Q: What is the target?

A: A DUF4183 domain-containing protein from Bacillales, possibly just one domain of it. The site in question spans several strands and their neighbouring loops.

Q: These are the starting sequences.

Target: MPIIHRYFYIVTADLDLTNGVTLPATLFWNDNADNITEFTLFSPNGYVNLYINAVMQEGGIYTITPAALTIVPYNATLYRGTPIIIESLGFMTN

Binder, a 63-residue minibinder: QLFMSEEEFKKYYKLQIKKEGLSKEEALEVLKKYLEPIQKNGATEAQLISHERQAKAIEEYFQ

Co-folded model of the target and the binder:
Amino acid sequence: MPIIHRYFYIVTADLDLTNGVTLPATLFWNDNADNITEFTLFSPNGYVNLYINAVMQEGGIYTITPAALTIVPYNATLYRGTPIIIESLGFMTN
Amino acid sequence: QLFMSEEEFKKYYKLQIKKEGLSKEEALEVLKKYLEPIQKNGATEAQLISHERQAKAIEEYFQ
């Protein structure tokens, strides 16, 4: 049975992705509507999905650490109000 | 694949509106600013779905 942590952030100011962007974990809410200090990640026995505008992003366009989400350079702008969602899945092996 | 249901998306969207302290007018302006560039560049189905969910969340939050 998977362990699922979800983190939610609505962009508060336009983000120009031309040079990439780093979003600290402290911008996000967990499922209890609390701001967090770090993402809980389950590497190597887990998986992360990133959704921008409710669309899952391929893994090659971002990296994630417990401290931050980093999106690679791209010719686009994420406008204020754009929802960003992180799903961190862990799998127990017991 | 879409991770969140419409109801879950609206829940977190409303929480963000509340945290920012947006008025209804401000929330609608944010939505308009989201829509304008996708209309200019040819909106995808996913972008239109996201726009519709945002609009529903705003309507429900301020009813």

What is the evidence?

A: Every structure and binding outcome here is computed, not measured.

Q: What do K11I, Y13K and K19L do in the binder's first helix?

A: The starting design has no reliable placement on the target, so the old residues have no known partners. The mutant is predicted to bind worse. It finds no clear pose either, leaving no contacts to explain why.

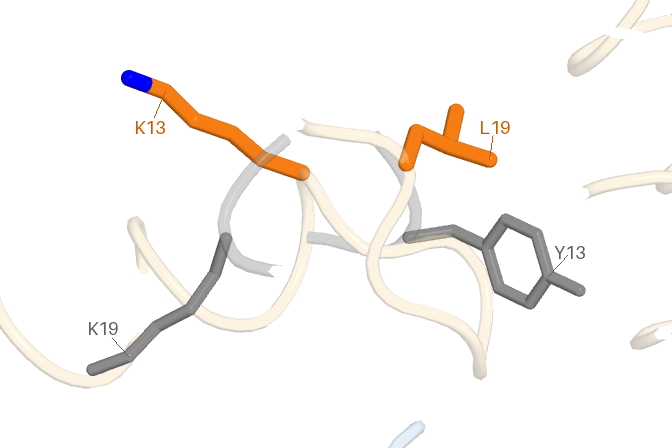
K19L and Y13K, with old side chains gray and new ones orange; target residues, blue in close-ups, are too distant to appear. Each close-up shows one of several predicted models, with close polar atoms joined by dashes; some don't hold up in repeat predictions, and the text doesn't count them.

Q: And Y12M with Q16G, in the same helix?

A: Neither old residue has a defined contact. This mutant is expected to enhance affinity greatly and becomes the running best. Met12 packs against the target's Arg6, Tyr7, Phe8 and Asp31, while Gly16 grazes its Phe8 and Ile10. Flexible methionine and tiny glycine may together let the helix settle against the strand.

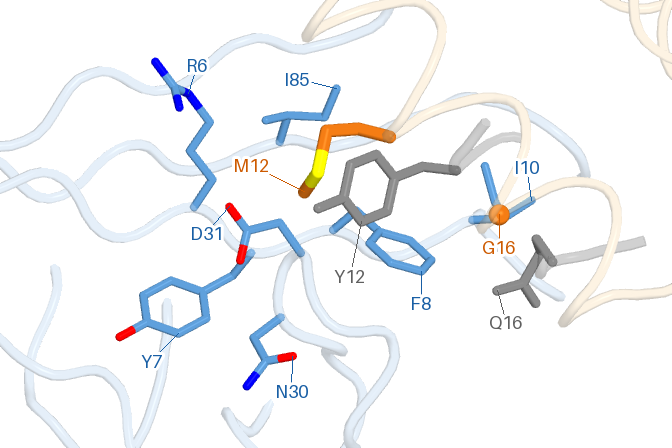
Y12M and Q16G beside target Arg6, Tyr7, Phe8, Ile10 and Asp31.

Q: What about S50T, in the third helix?

A: Ser50 hydrogen-bonds to the backbone of target Asn53 and rests on Ala54. The mutant is inferior by the score. Threonine keeps the packing but loses the bond, perhaps because its extra methyl misdirects the hydroxyl.

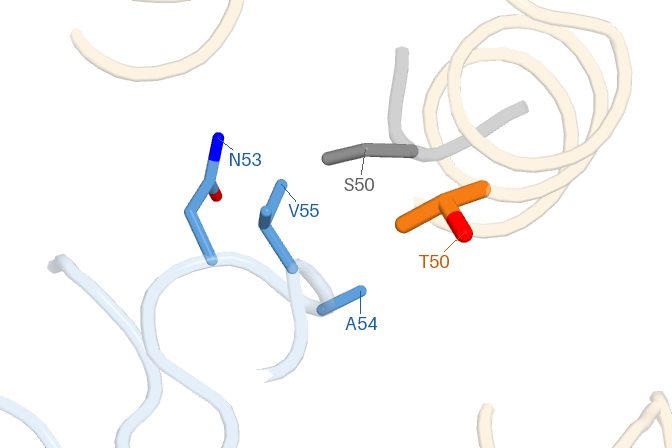
S50T near target Asn53, Ala54 and Val55.

Q: How do L15T, K33D and P37N fare?

A: Leu15 lies against target Phe8 and Asp31. In the second helix, Lys33 leans on target Tyr79, and Pro37 has no lasting partner. The mutant is predicted to bind far better, so all three changes carry forward. The pose shifts: Thr15 meets target Asp31 and Ala33, Asp33 forms a salt bridge with Arg80, and Asn37 packs on Tyr79. Charge pairing and removing a helix-straining proline may both help.

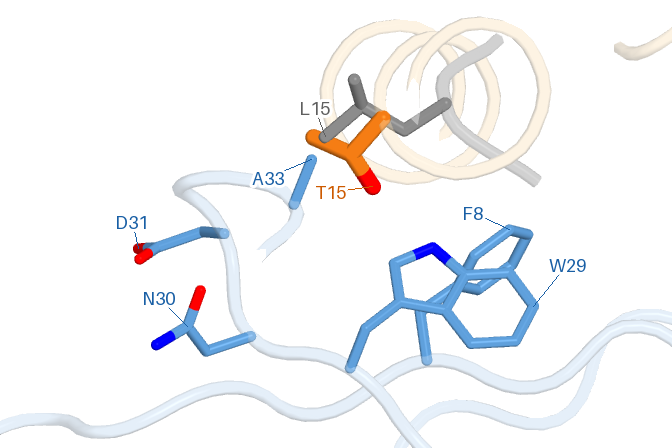
L15T among target Phe8, Trp29, Asp31 and Ala33.

Q: What comes of E8D, E20D and N37S?

A: Glu8 forms a salt bridge with target Arg6, Glu20 brushes Trp29, and Asn37 sits on Tyr79. Predicted binding is about the same, and the running best stands. Although the pose moves, Asp8 keeps the bridge and Ser37 the packing, while Asp20 skims target Thr12. Preserving the chemistry probably preserves the result.

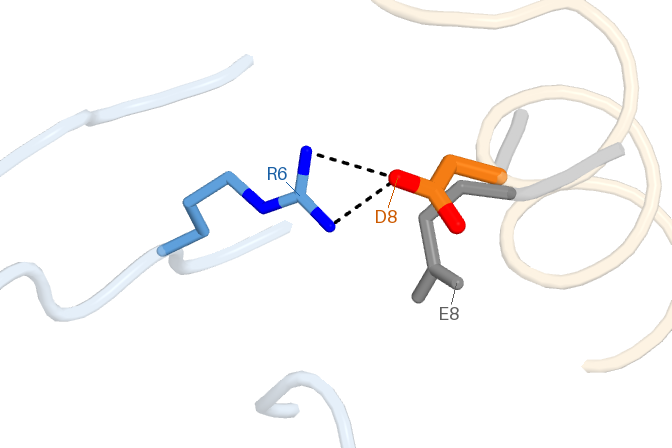
E8D beside target Arg6, with the old binder overlaid on the new pose.

Q: And K32R, in the second helix?

A: Lys32 makes no consistent contact with the target. The change is expected to enhance affinity and joins the running best. Arg32 has no steady partner either, so the effect seems indirect. Binder Phe3, in the opening loop, gains packing on target Arg6 and Tyr51 and a backbone hydrogen bond with Ala54.

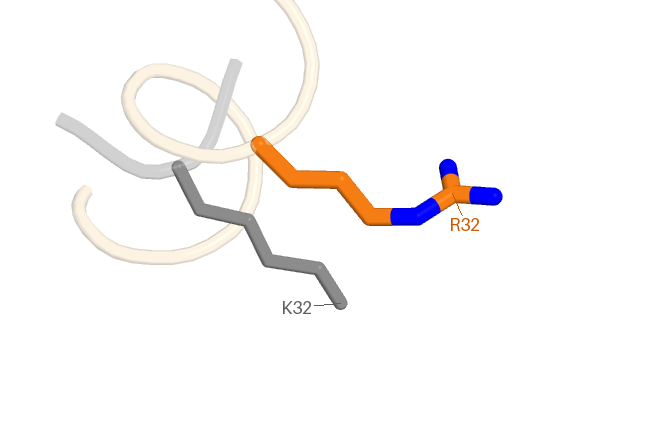
K32R, with no target residue near enough to draw.

Q: What happens with F3R, K19D and N41Q?

A: Phe3 nestles among target Arg6, Tyr51, Ala54, Ile85 and Glu87. Lys19 lies on target Trp29 and hydrogen-bonds to Asn35 and the Ala33 backbone, while Asn41 grazes Tyr79. The mutant is far inferior by the score. All three new residues make only glancing contacts. Arginine probably suits the ring's partly hydrophobic patch poorly, and aspartate cannot donate lysine's hydrogen bonds.

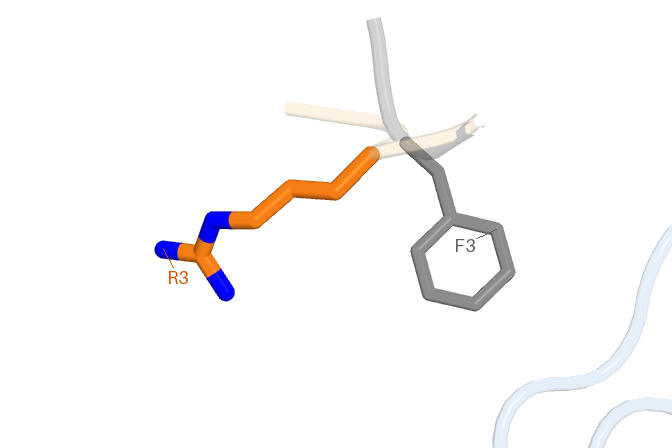
F3R, with the old binder overlaid on the new pose and no target residue close enough to show.

Q: How about E8G, F9E and T15F?

A: Glu8 pairs with target Arg6, Phe9 covers Pro83, and Thr15 touches Trp29 and Ala33. Together the changes are expected to reduce affinity sharply. Phe15 keeps threonine's partners, but Gly8 loses the salt bridge and Glu9 hardly reaches target Pro83. Either loss could contribute.

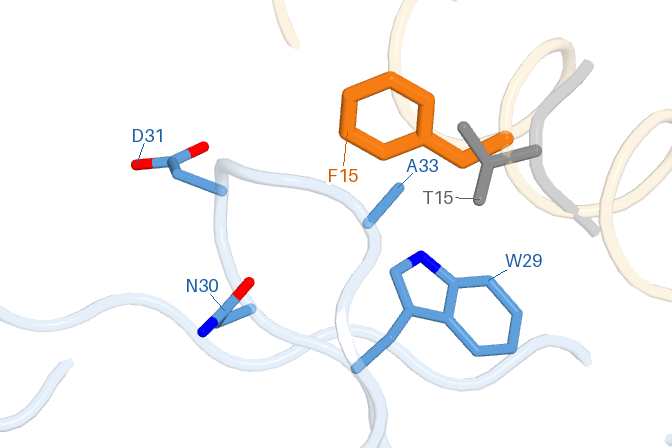
T15F beside target Trp29, Asp31 and Ala33.

Q: What do K19E and Q54A do?

A: Lys19 bonds to target Ala33 and Asn35, and Gln54, in the third helix, to the Gly81 backbone. This mutant is predicted to bind much worse. Glu19 packs on target Trp29 and Ala33 without those bonds, Ala54 of the binder loses contact, and the pose shifts. Removing hydrogen-bond donors at two separate spots is the likely cost.

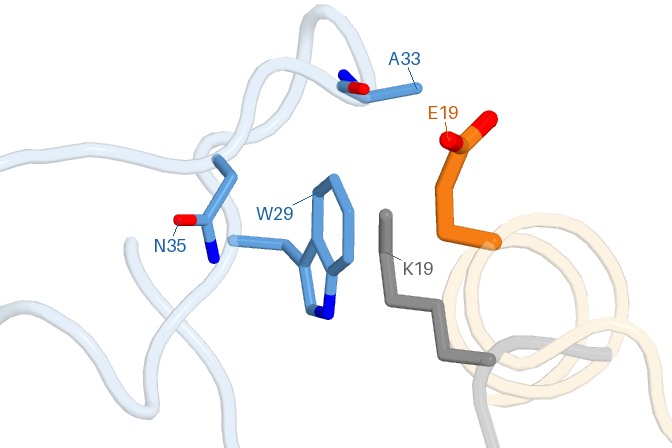
K19E near target Trp29, Ala33 and Asn35.

Q: And F3M, V30E and Q54R?

A: Phe3 fills the patch around target Tyr51, Val30 in the second helix rests on Arg80, and Gln54 bonds to Gly81. By the score, the mutant is greatly inferior. Glu30 gains a salt bridge with target Arg80 and Arg54 keeps the Gly81 bond, but Met3 packs only on Val55. Losing the ring's contacts plausibly outweighs the new charge pair.

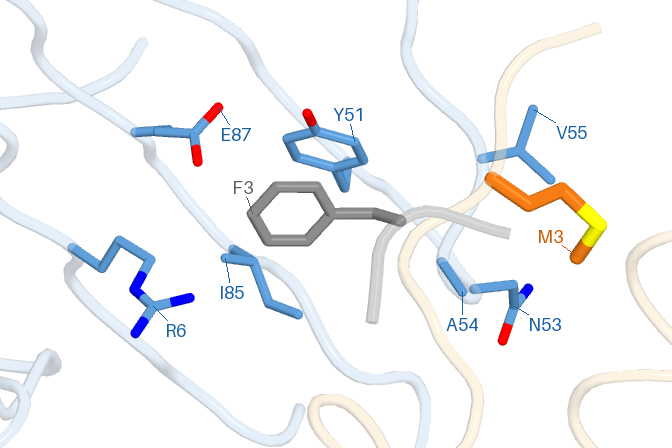
F3M with target Arg6, Tyr51, Ala54, Val55, Ile85 and Glu87.

Q: What about E20L, N37F and A46M?

A: Glu20 now packs on target Thr12 and forms a salt bridge with Arg80. Asn37 lies on target Tyr79, and Ala46, in the third helix, skims Asn53 and Val55. A large drop in affinity is expected. Leu20 packs on target Ile10 and Thr12 but cannot pair with Arg80, Phe37 leaves Tyr79, and Met46 merely brushes Ala54. Added hydrophobic bulk apparently fails to replace the lost contacts.

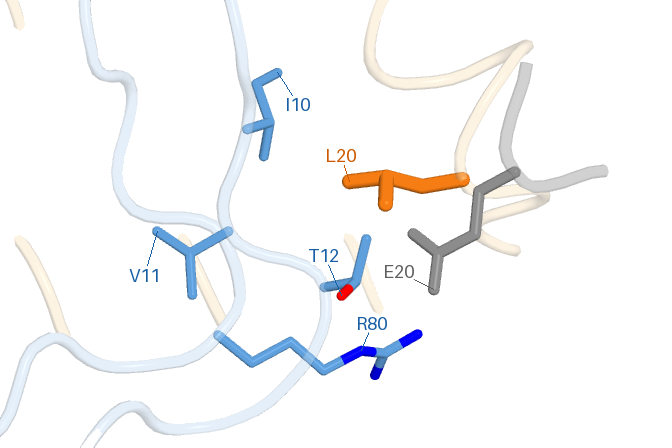
E20L beside target Ile10, Thr12 and Arg80.

Q: How does G16H fare?

A: Gly16 lightly touches target Ile10 and Trp29. The mutant is predicted to bind worse. His16 packs against both, yet binder Glu20 loses its salt bridge with target Arg80. A large side chain here may nudge the helix out of position.

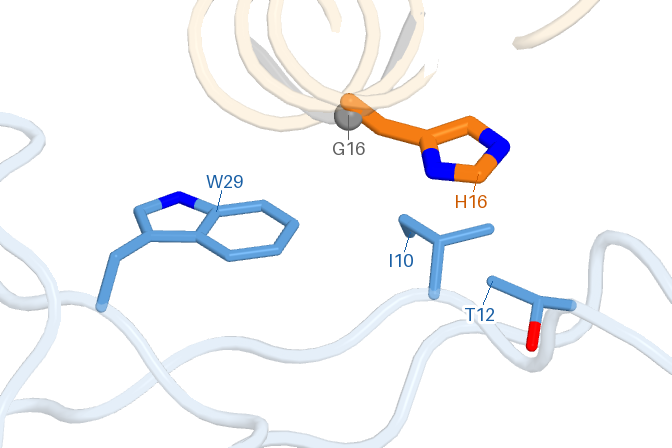
G16H near target Ile10, Thr12 and Trp29.

Q: And Q1L, L2V and N37Q?

A: Gln1 and Leu2 both graze target Ala54 and Val55, and Asn37 contacts Tyr79. The mutant is markedly inferior by the score. The new residues make similar contacts, but binder Phe3 comes off target Arg6 and Ala54. Changing its neighbours may unseat it, though Gln37 could also contribute.

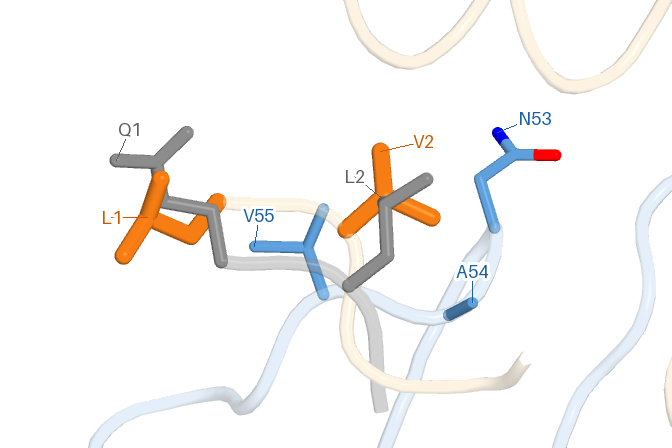
Q1L and L2V near target Asn53, Ala54 and Val55.

Q: What does N41I do?

A: Asn41, in the second helix, only just reaches target Tyr79. The change is expected to reduce affinity greatly. Ile41 has no stable contact, and binder Tyr34 and Ser50 lose packing on target Thr82 and Asn53, respectively. These small differences hardly explain so large an effect.

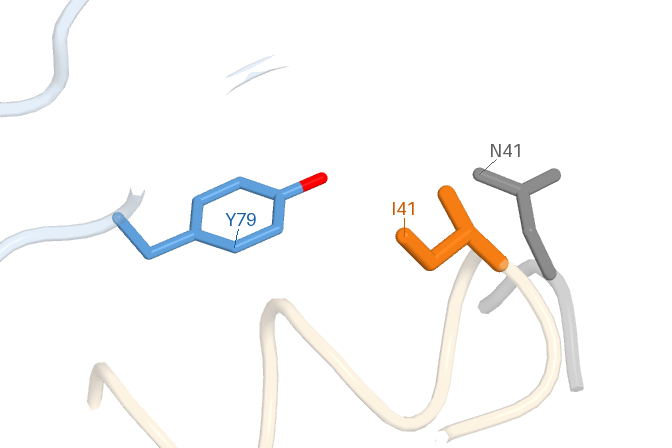
N41I beside target Tyr79.

Q: What comes of Y13T, E20Q and I38W?

A: Tyr13 packs on target Ile10 and Gly81, Glu20 pairs with Arg80, and Ile38, in the second helix, lies on Tyr79. The mutant is predicted to bind far worse. Trp38 adds packing and a hydrogen bond to target Thr82, and Gln20 bonds to the Ile10 backbone. However, Thr13 scarcely meets the target and the salt bridge disappears, losses that probably outweigh those gains.

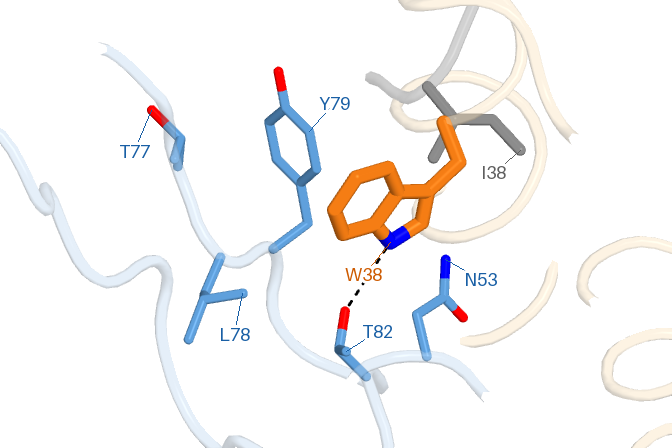
I38W among target Asn53, Tyr79 and Thr82.

Q: And N37V?

A: Asn37 rests against target Tyr79. This mutant is far inferior by the score. Val37 keeps that contact, while binder Tyr34 loses target Thr82. The contacts explain little, though branched valine may sit awkwardly in the helix.

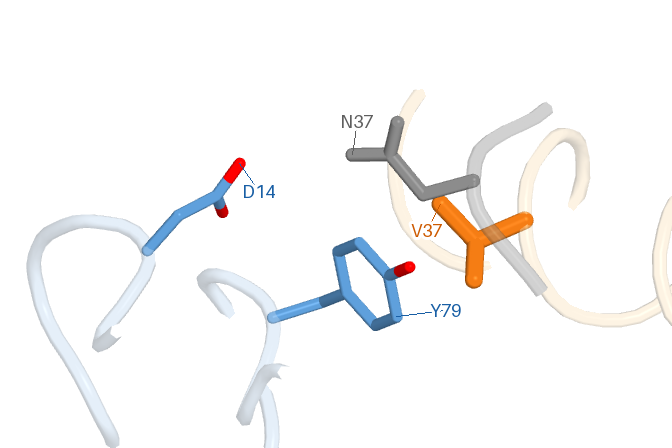
N37V near target Asp14 and Tyr79.

Q: Which design is best overall?

A: The one carrying Y12M, L15T, Q16G, K32R, K33D and P37N. It has a confidently modelled interface and is predicted to bind far better than the start.

Its sequence: QLFMSEEEFKKMYKTGIKKEGLSKEEALEVLRDYLENIQKNGATEAQLISHERQAKAIEEYFQ

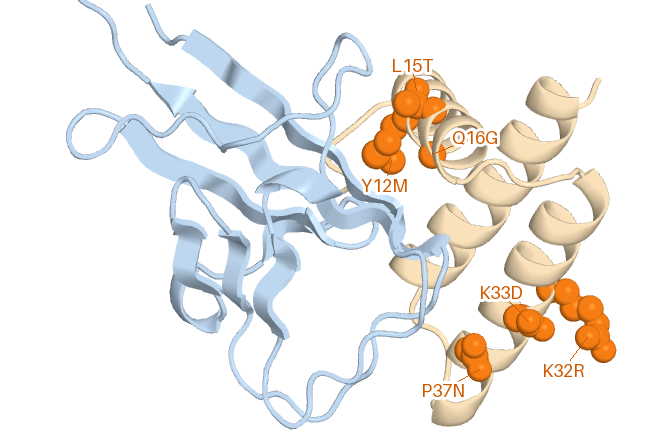
The final complex, target pale blue and binder pale orange, with changed side chains as orange spheres.

Q: What does this target want from a binder?

A: The predictions favor an aromatic ring at binder position 3, against target Tyr51 and Ile85, with hydrophobic Phe9 and Met12 covering the surface around target Pro83 and Phe8. Binder Tyr13 packs on target Ile10, while Tyr34 and Ile38 meet target Tyr79.

Around that packing, they favor acids at binder positions 8 and 20, facing target Arg6 and Arg80, and hydrogen bonds from binder Lys19, Ser50 and Gln54. Position 37 seems to suit a small polar residue, and arginine beats lysine at 32.

Single changes argue against histidine at 16, valine at 37, isoleucine at 41 and threonine at 50. Combined changes suggest, less firmly, avoiding an acid at 19 or losing the ring at 3.